A nanobody against an Acinetobacter peptidase M15A domain

A lysine stands out on one helical face of the target, a positive charge among leucine, tyrosine and valine side chains, with loops close by. The target is the peptidase M15A C-terminal domain-containing protein of an unclassified Acinetobacter, and the binder is a 116-residue nanobody. All structures and binding effects described here are computed, not measured.

Target sequence: MAEFVQDTSGIRTLPISNNLKKILLLAADEAKVDKICVTSGGQCAKGTCSKRTGSKRTGSTRHDLGNAADLQLWVGNKVLKFTDNSDLKIYKAFVTAVAKLGATGIGAGVGYMGADKIHVGFGSKAI

Starting nanobody: EVQLQASGGGLVQAGGSLRLSCAASRSLSSFILMGWYRQAPGKQRELVASISRGGGTDYPDSVKGRFAISRDNAENTVYLQMNSLKPEDTAVYYCNTVDLLLDQFWGQGTQVTVSS

Modelled complex:
Amino acid sequence: MAEFVQDTSGIRTLPISNNLKKILLLAADEAKVDKICVTSGGQCAKGTCSKRTGSKRTGSTRHDLGNAADLQLWVGNKVLKFTDNSDLKIYKAFVTAVAKLGATGIGAGVGYMGADKIHVGFGSKAI
Amino acid sequence: EVQLQASGGGLVQAGGSLRLSCAASRSLSSFILMGWYRQAPGKQRELVASISRGGGTDYPDSVKGRFAISRDNAENTVYLQMNSLKPEDTAVYYCNTVDLLLDQFWGQGTQVTVSS
Repeated sequence: MAEFVQDTSGIRTLPISNNLKKILLLAADEAKVDKICVTSGGQCAKGTCSKRTGSKRTGSTRHDLGNAADLQLWVGNKVLKFTDNSDLKIYKAFVTAVAKLGATGIGAGVGYMGADKIHVGFGSKAI
Repeated sequence: EVQLQASGGGLVQAGGSLRLSCAASRSLSSFILMGWYRQAPGKQRELVASISRGGGTDYPDSVKGRFAISRDNAENTVYLQMNSLKPEDTAVYYCNTVDLLLDQFWGQGTQVTVSS
């Protein structure tokens, strides 16, 4: 079973849902991944909590209630990158496995994600 | 299937410039990552430049400040502007894309030769 960690030093620091975590761990075993690092996890539903100003949360809903994760994959002590051919094959196997297990929102290559993170969740479309 | 057509290579004197083009057979919006790689004789293929779907770029130190990757979404073309060329830049250059399903596609190589 792959190691699972969540980095809470950034944004979306609430846990991901148990169903999503289970899917990620099963896909990691299929793809021979040693560690999953969630770099962006759960958040309150839009229009509900605010921790800073008392105003309600706005913005994207994809990570609401832990319904998505932005994550990195590791083999050994190495973060896998899309620009390495063998690493990309492992990311591809992982993405294929999460899709078979029911993930509906899979994306990469947006803004802050760079070439070493993917987005997996239950949203309505890939980005 | 994706077709990538690379062009723009050639012979240039040290200090000169070249612009490589990579025309894709489908919309660039279908790719999460686009890039240029090079391979000199007896060496491993190495990343030269990449551009993500969101526009973030990355370069190894050996070309940073001299090479610039860009794209034209209307023409489905990725560019590599190579300035201040050095003999050490001599290689076959390949364009590469990664799609939303993490499949990668390669163009044919284009030779760049930098004479002293």

Numbering runs sequentially along each chain, without an antibody scheme. At the outset, the nanobody's CDR3 loop lies against the target's helical Leu88, Tyr91, Lys92 and Val95, while CDR1 and the framework meet target Phe82 and Thr83. Each round mutates the reference, the best design so far. Mutations are always in the binder.

1. Leu102→Trp changes a CDR3 residue that rests against target Leu88, Tyr91, Lys92 and Val95. The mutation is expected to reduce affinity, and the starting design remains the reference. No reliable binding mode emerges for the variant. The surroundings are largely nonpolar, so the likely difficulty is the bulk of tryptophan's double ring.

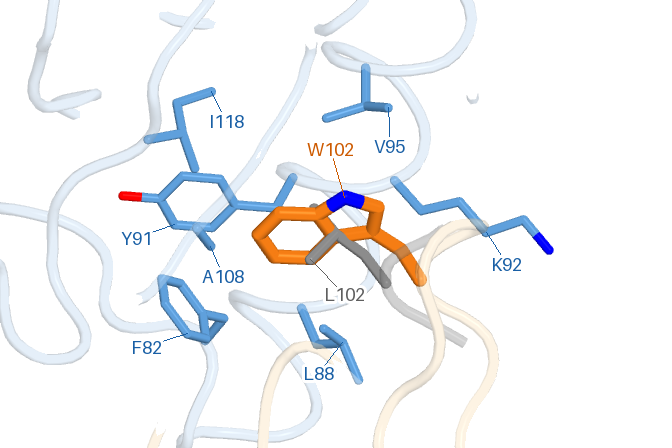
Leu102→Trp among target Phe82, Leu88, Tyr91, Lys92 and Val95, with the old side chain in gray, the new one in orange and target residues in blue. In every panel, a dashed line is a polar contact in that particular model; the text follows the consensus of the predictions, so the two can differ.

2. Val98→Ala shortens a CDR3 side chain that touches target Leu88. Affinity is expected to fall, so valine stays. The model cannot place this variant with confidence. Removing two methyl groups probably uncovers part of Leu88 and may also deprive the binder's loop of support.

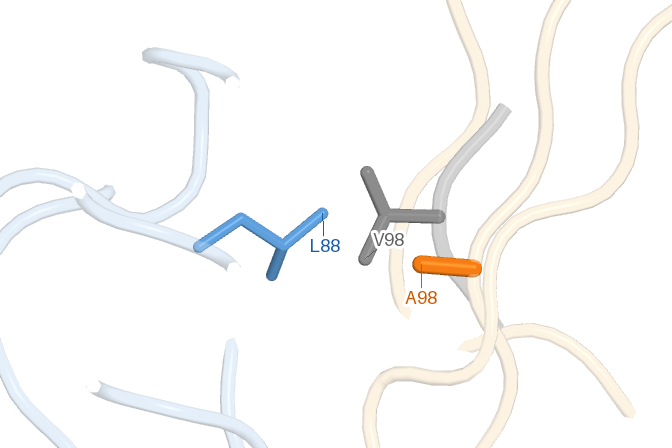
Val98→Ala beside target Leu88.

3. Gln104→Met replaces a CDR3 residue that hydrogen-bonds to target Asn85 and leans on Leu88. This is expected to enhance affinity, and the variant becomes the reference. Methionine makes nonpolar contact with both residues, although its predecessor's hydrogen bond is gone, as is one from the backbone of binder Leu101 to target Lys92. Covering a leucine with a flexible, hydrophobic side chain apparently outweighs bonds that water could also supply.

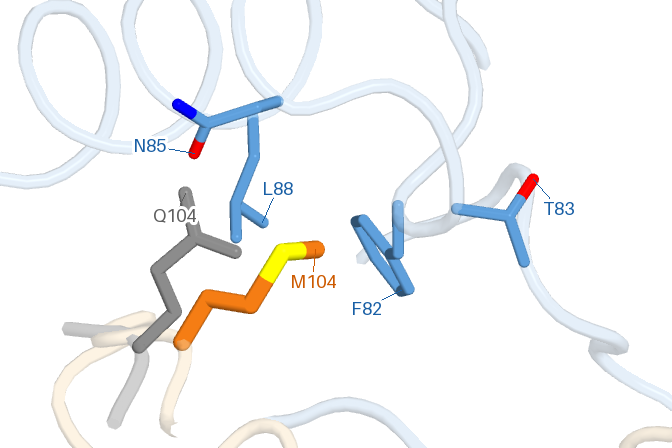
Gln104→Met near target Phe82, Thr83, Asn85 and Leu88.

4. Gly54→Arg + Leu101→Trp + Leu102→Ile alters CDR2 and CDR3 together. Gly54 forms a backbone hydrogen bond with target Gly109, Leu101 grazes Lys92, and Leu102 sits against the helix. The combination is expected to reduce affinity sharply and is dropped. Its placement on the target is uncertain. Crowding at the glycine or isoleucine's different branching could contribute, but the effects cannot be separated.

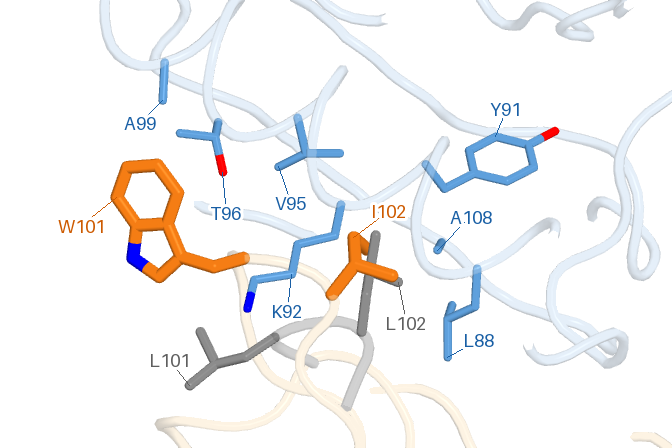
Leu102→Ile and Leu101→Trp near target Leu88, Tyr91, Lys92 and Val95.

5. Ile32→Tyr + Leu102→Glu + Asp103→His involves the CDR1 contact with target Phe82 and Ala108, the leucine on the helix, and the salt bridge from Asp103 to target Lys92. A large reduction in affinity is expected, leaving the reference as it is. No dependable complex is obtained. Putting a carboxylate on a hydrophobic patch while removing the lysine's existing partner is plausibly costly, though neither change is tested alone.

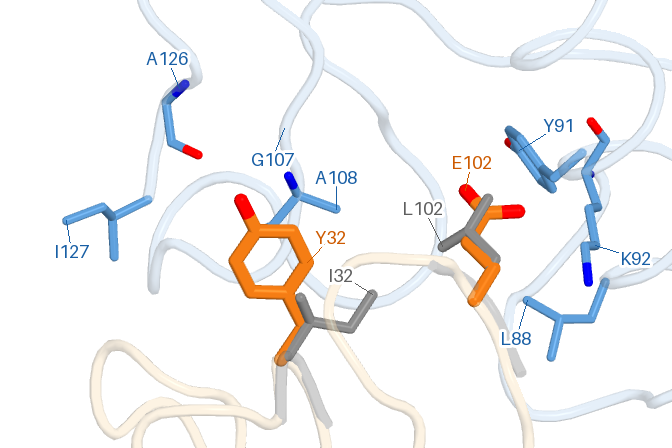
Leu102→Glu and Ile32→Tyr, laid onto the reference's pose, near target Leu88, Tyr91, Lys92 and Ala108.

6. Leu33→Met + Arg53→Tyr + Asp103→Leu touches all three CDRs. Leu33 contacts target Phe82, Thr83 and Ala115, Arg53 lies against Ile127, and Asp103 pairs with Lys92. These mutations are expected to reduce affinity greatly, and none is kept. Without a trustworthy structure the cause stays open, but leucine cannot form a salt bridge, a loss shared with round 5.

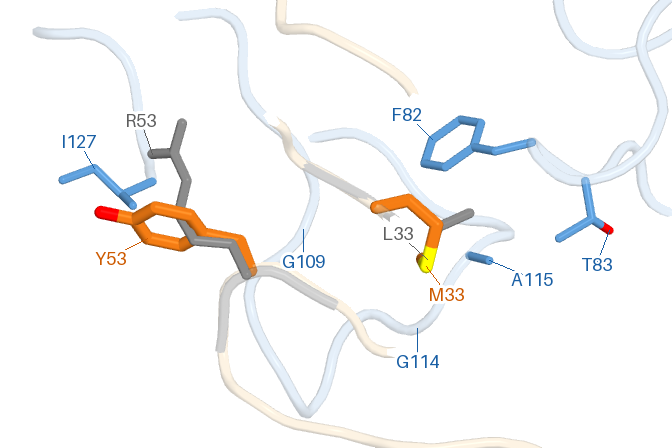
Leu33→Met and Arg53→Tyr, superimposed on the reference's pose, near target Phe82, Thr83, Ala115 and Ile127.

7. Arg53→Tyr + Leu101→Gln + Leu102→Val changes the arginine next to target Ile127, the leucine that brushes Lys92, and the leucine on the helix. Expected affinity drops steeply, and the reference stands. The variant finds no convincing position on the target. Valine may be too short to replace Leu102, although the accompanying mutations could also be responsible.

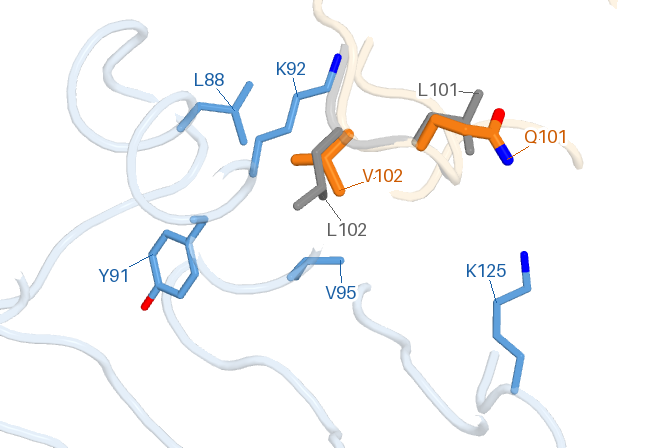
Leu102→Val and Leu101→Gln, laid onto the reference's pose, near target Leu88, Tyr91, Lys92 and Val95.

8. Ser52→Thr + Gly56→Lys enlarges two CDR2 residues. Ser52 only skims target Gly109 and Gly111, and Gly56 has no lasting contact. The pair is expected to enhance affinity, and both enter the reference. Thr52 now fits against target Gly109, Gly114 and Ala115, while Lys56 reaches Gly114. A glycine-rich loop leaves its backbone accessible, and the added methyl and methylene groups probably cover it better. How the benefit divides between them is unknown.

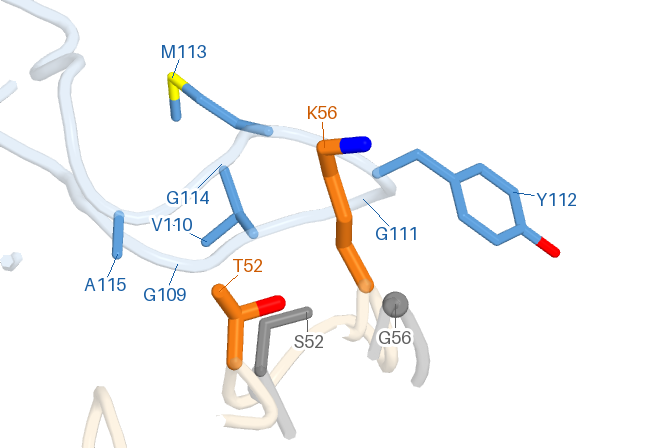
Ser52→Thr and Gly56→Lys along the target loop from Gly109 to Ala115.

9. Gly54→Pro + Leu101→Tyr replaces the glycine bonded to the backbone of target Gly109 and the leucine at the edge of Lys92. The result is expected to reduce affinity and is set aside. Pro54 meets target Gly109, Val110 and Gly111, whereas Tyr101 only brushes Lys92 and Ile127. The backbone bonds to Gly109 from binder positions 53 and 54 both vanish, and Thr52 leaves Gly109 and Ala115. Proline's rigid ring and lack of an amide hydrogen plausibly upset the pairing of the loops, though tyrosine may contribute to the decline.

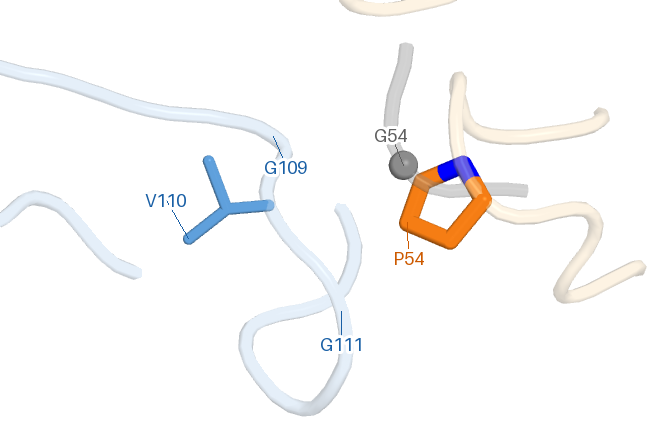
Gly54→Pro beside target Gly109, Val110 and Gly111.

10. Leu102→Val, now on its own, shortens the side chain facing target Leu88, Tyr91, Lys92 and Val95. It is expected to reduce affinity severely, so leucine is retained. Again the complex cannot be modelled reliably. Valine is hydrophobic but branches close to the backbone, and probably cannot reach far enough into the site. This mutation could by itself account for round 7.

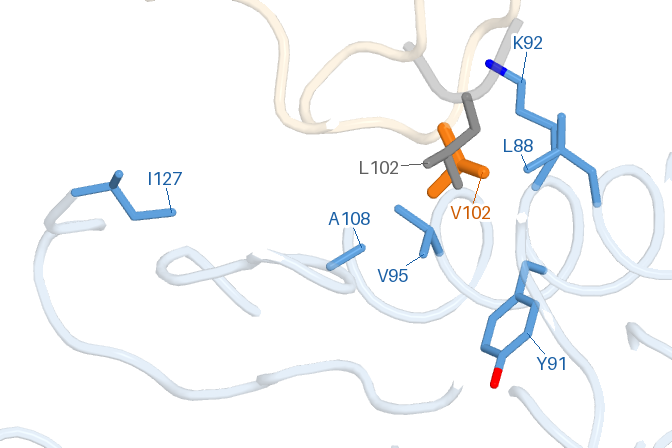
Leu102→Val facing target Leu88, Tyr91, Lys92 and Val95.

11. Gly54→His adds a side chain where CDR2 hydrogen-bonds to the backbone of target Gly109. A reduction in affinity is expected, and glycine remains. Histidine touches target Gly111 and Tyr112, but the backbone bond is lost and binder Thr52 comes away from Gly109, Gly114 and Ala115. Together with round 9, this suggests that glycine permits a close approach worth more than the contacts a side chain adds.

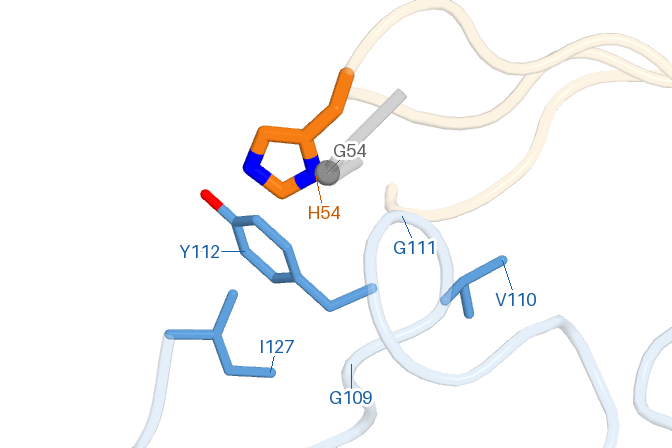
Gly54→His near target Gly109, Gly111 and Tyr112.

12. Leu102→Phe puts an aromatic ring in place of the leucine against target Leu88, Tyr91, Lys92 and Val95. The mutation is expected to enhance affinity and is carried forward. Phenylalanine keeps these partners and also reaches target Phe82, Ala108 and Ile118, on a strand. Elsewhere, binder Leu33 loses touch with target Thr83, Thr52 with Ala115, and Met104 with Asn85. The patch thus appears to be a pocket that leucine only partly fills, with room for a single ring but a poor fit for tryptophan.

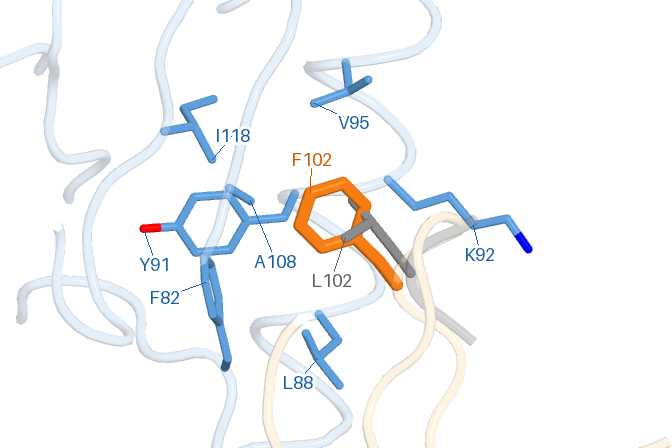
Leu102→Phe among target Phe82, Leu88, Tyr91, Lys92, Val95, Ala108 and Ile118.

13. Ser29→Phe + Ser30→Pro + Leu100→Ser changes two CDR1 serines with no persistent target contact and a CDR3 leucine that grazes target Ile127. Together they are expected to enhance affinity, giving a new reference. Pro30 and Ser100 both settle against Ile127, binder Thr52 regains target Ala115, and Phe29 still has no stable partner. Proline may stiffen CDR1, and the small serine may let Ile127 come closer, but no single mutation can be credited.

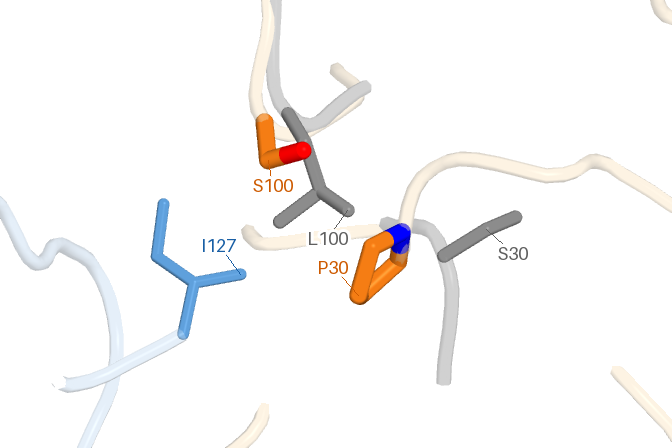
Leu100→Ser and Ser30→Pro around target Ile127.

14. Val98→Met + Asp103→Val replaces the valine on target Leu88 and the aspartate paired with Lys92. The pair is expected to reduce affinity drastically and is discarded. No credible binding mode remains. Methionine may overfill the space beside Leu88, and valine offers the lysine no countercharge. Every variant lacking Asp103 so far has a much poorer prediction, though each also carries other mutations.

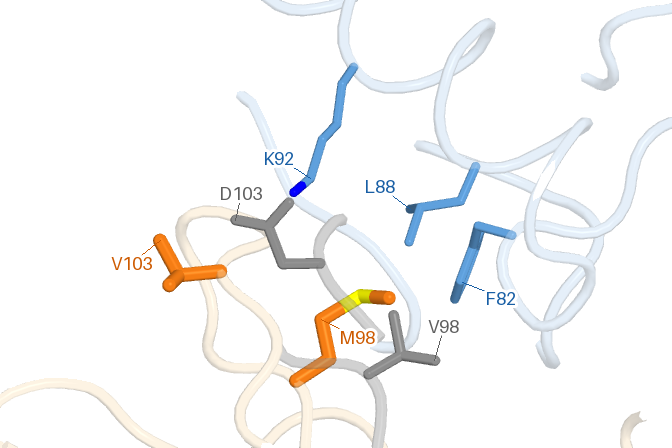
Val98→Met and Asp103→Val near target Phe82, Leu88 and Lys92.

15. Phe102→Leu restores the original residue where the ring spans the pocket from target Leu88 and Val95 to Ile118. The reversal is expected to reduce affinity, so phenylalanine stays. Leucine holds the helical contacts but gives up target Phe82, Ala108 and Ile118. Filling the pocket evidently still matters after the changes of round 13.

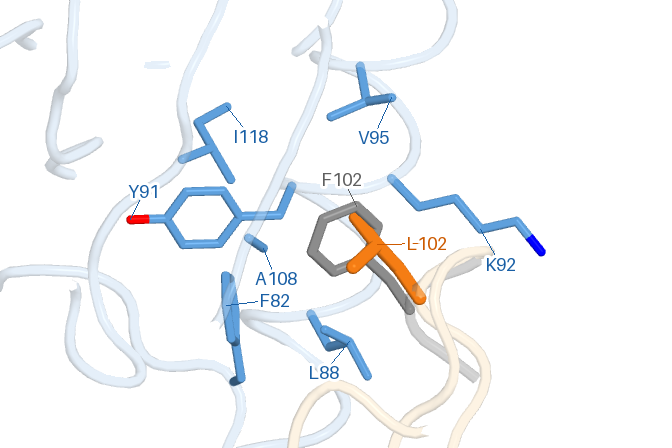
Phe102→Leu in the pocket lined by target Phe82, Leu88, Tyr91, Lys92, Val95, Ala108 and Ile118.

16. Leu33→Lys + Ser50→Trp changes the CDR1 leucine on target Phe82 and Ala115 and a CDR2 serine that skims Thr83. Lower affinity is expected, and neither is adopted. Both new side chains contact Thr83, and Lys33 hydrogen-bonds to target Asn85. Binder Tyr37 switches its hydrogen bond from the Thr83 backbone to Asn85, Leu47 leaves Thr83, and Thr52 leaves Gly114. Binder Arg53 gains a bond to the backbone of target Ala108, and Asp103 adds packing against Lys92. The interface seems to shift, with the new interactions failing to repay the lost hydrophobic cover.

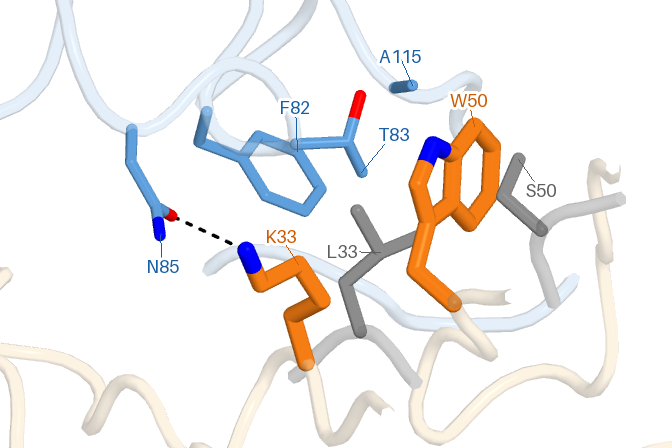
Leu33→Lys and Ser50→Trp near target Phe82, Thr83, Asn85 and Ala115.

17. Phe102→Met substitutes a flexible chain for the ring that occupies the target's hydrophobic pocket. This is expected to reduce affinity, and the reference is unchanged. Methionine reaches target Phe82, Leu88, Tyr91 and Lys92 but misses Val95, Ala108 and Ile118. Length and hydrophobicity seem insufficient without the breadth of a flat ring.

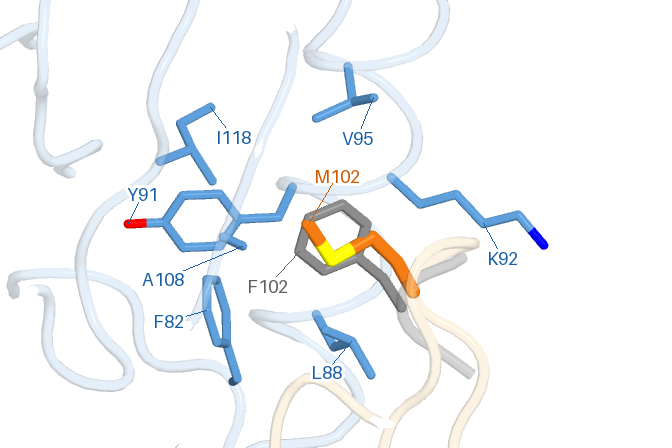
Phe102→Met among target Phe82, Leu88, Tyr91, Lys92, Val95, Ala108 and Ile118.

The best design is the reference established in round 13, carrying Ser29→Phe + Ser30→Pro + Ser52→Thr + Gly56→Lys + Leu100→Ser + Leu102→Phe + Gln104→Met. It is expected to bind far more strongly than the starting nanobody, and its interface is modelled with confidence.

Final nanobody: EVQLQASGGGLVQAGGSLRLSCAASRSLFPFILMGWYRQAPGKQRELVASITRGGKTDYPDSVKGRFAISRDNAENTVYLQMNSLKPEDTAVYYCNTVDSLFDMFWGQGTQVTVSS

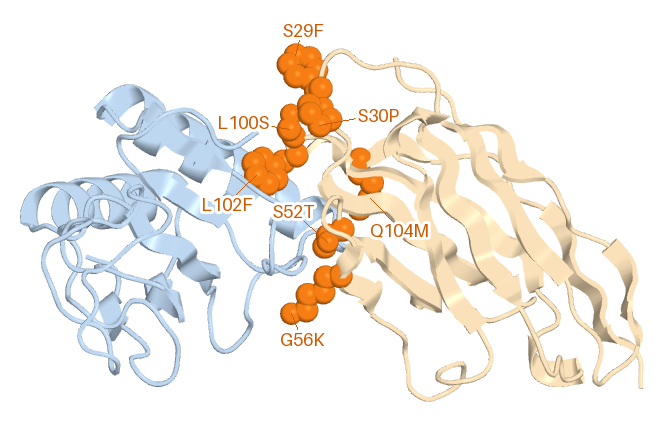
The final complex, with the target in pale blue, the binder in pale orange and side chains that differ from the start as orange spheres.

The predictions favor a binder that fills the pocket between the target's helix and its Phe82, Ala108 and Ile118. Phenylalanine at binder position 102 does this best among the residues tried. Around it, they favor Val98 and Met104 as nonpolar cover for target Leu88, and support keeping Asp103 opposite Lys92, although that salt bridge is never tested alone. Binder Ile32 and Leu33 supply aliphatic contact with target Phe82, while framework Tyr37 and Leu47 hold Thr83.

Along the target's glycine-rich loop, the preference is for close backbone pairing: binder Arg53 and Gly54 bond to target Gly109, flanked by Thr52 and Lys56. The compact Pro30 and Ser100, introduced together with Phe29, border target Ile127. The predictions argue against making position 102 smaller or as large as tryptophan, trimming Val98, replacing Gly54, or removing the charge at 103. They also caution against gaining new contacts at the cost of displacing established ones.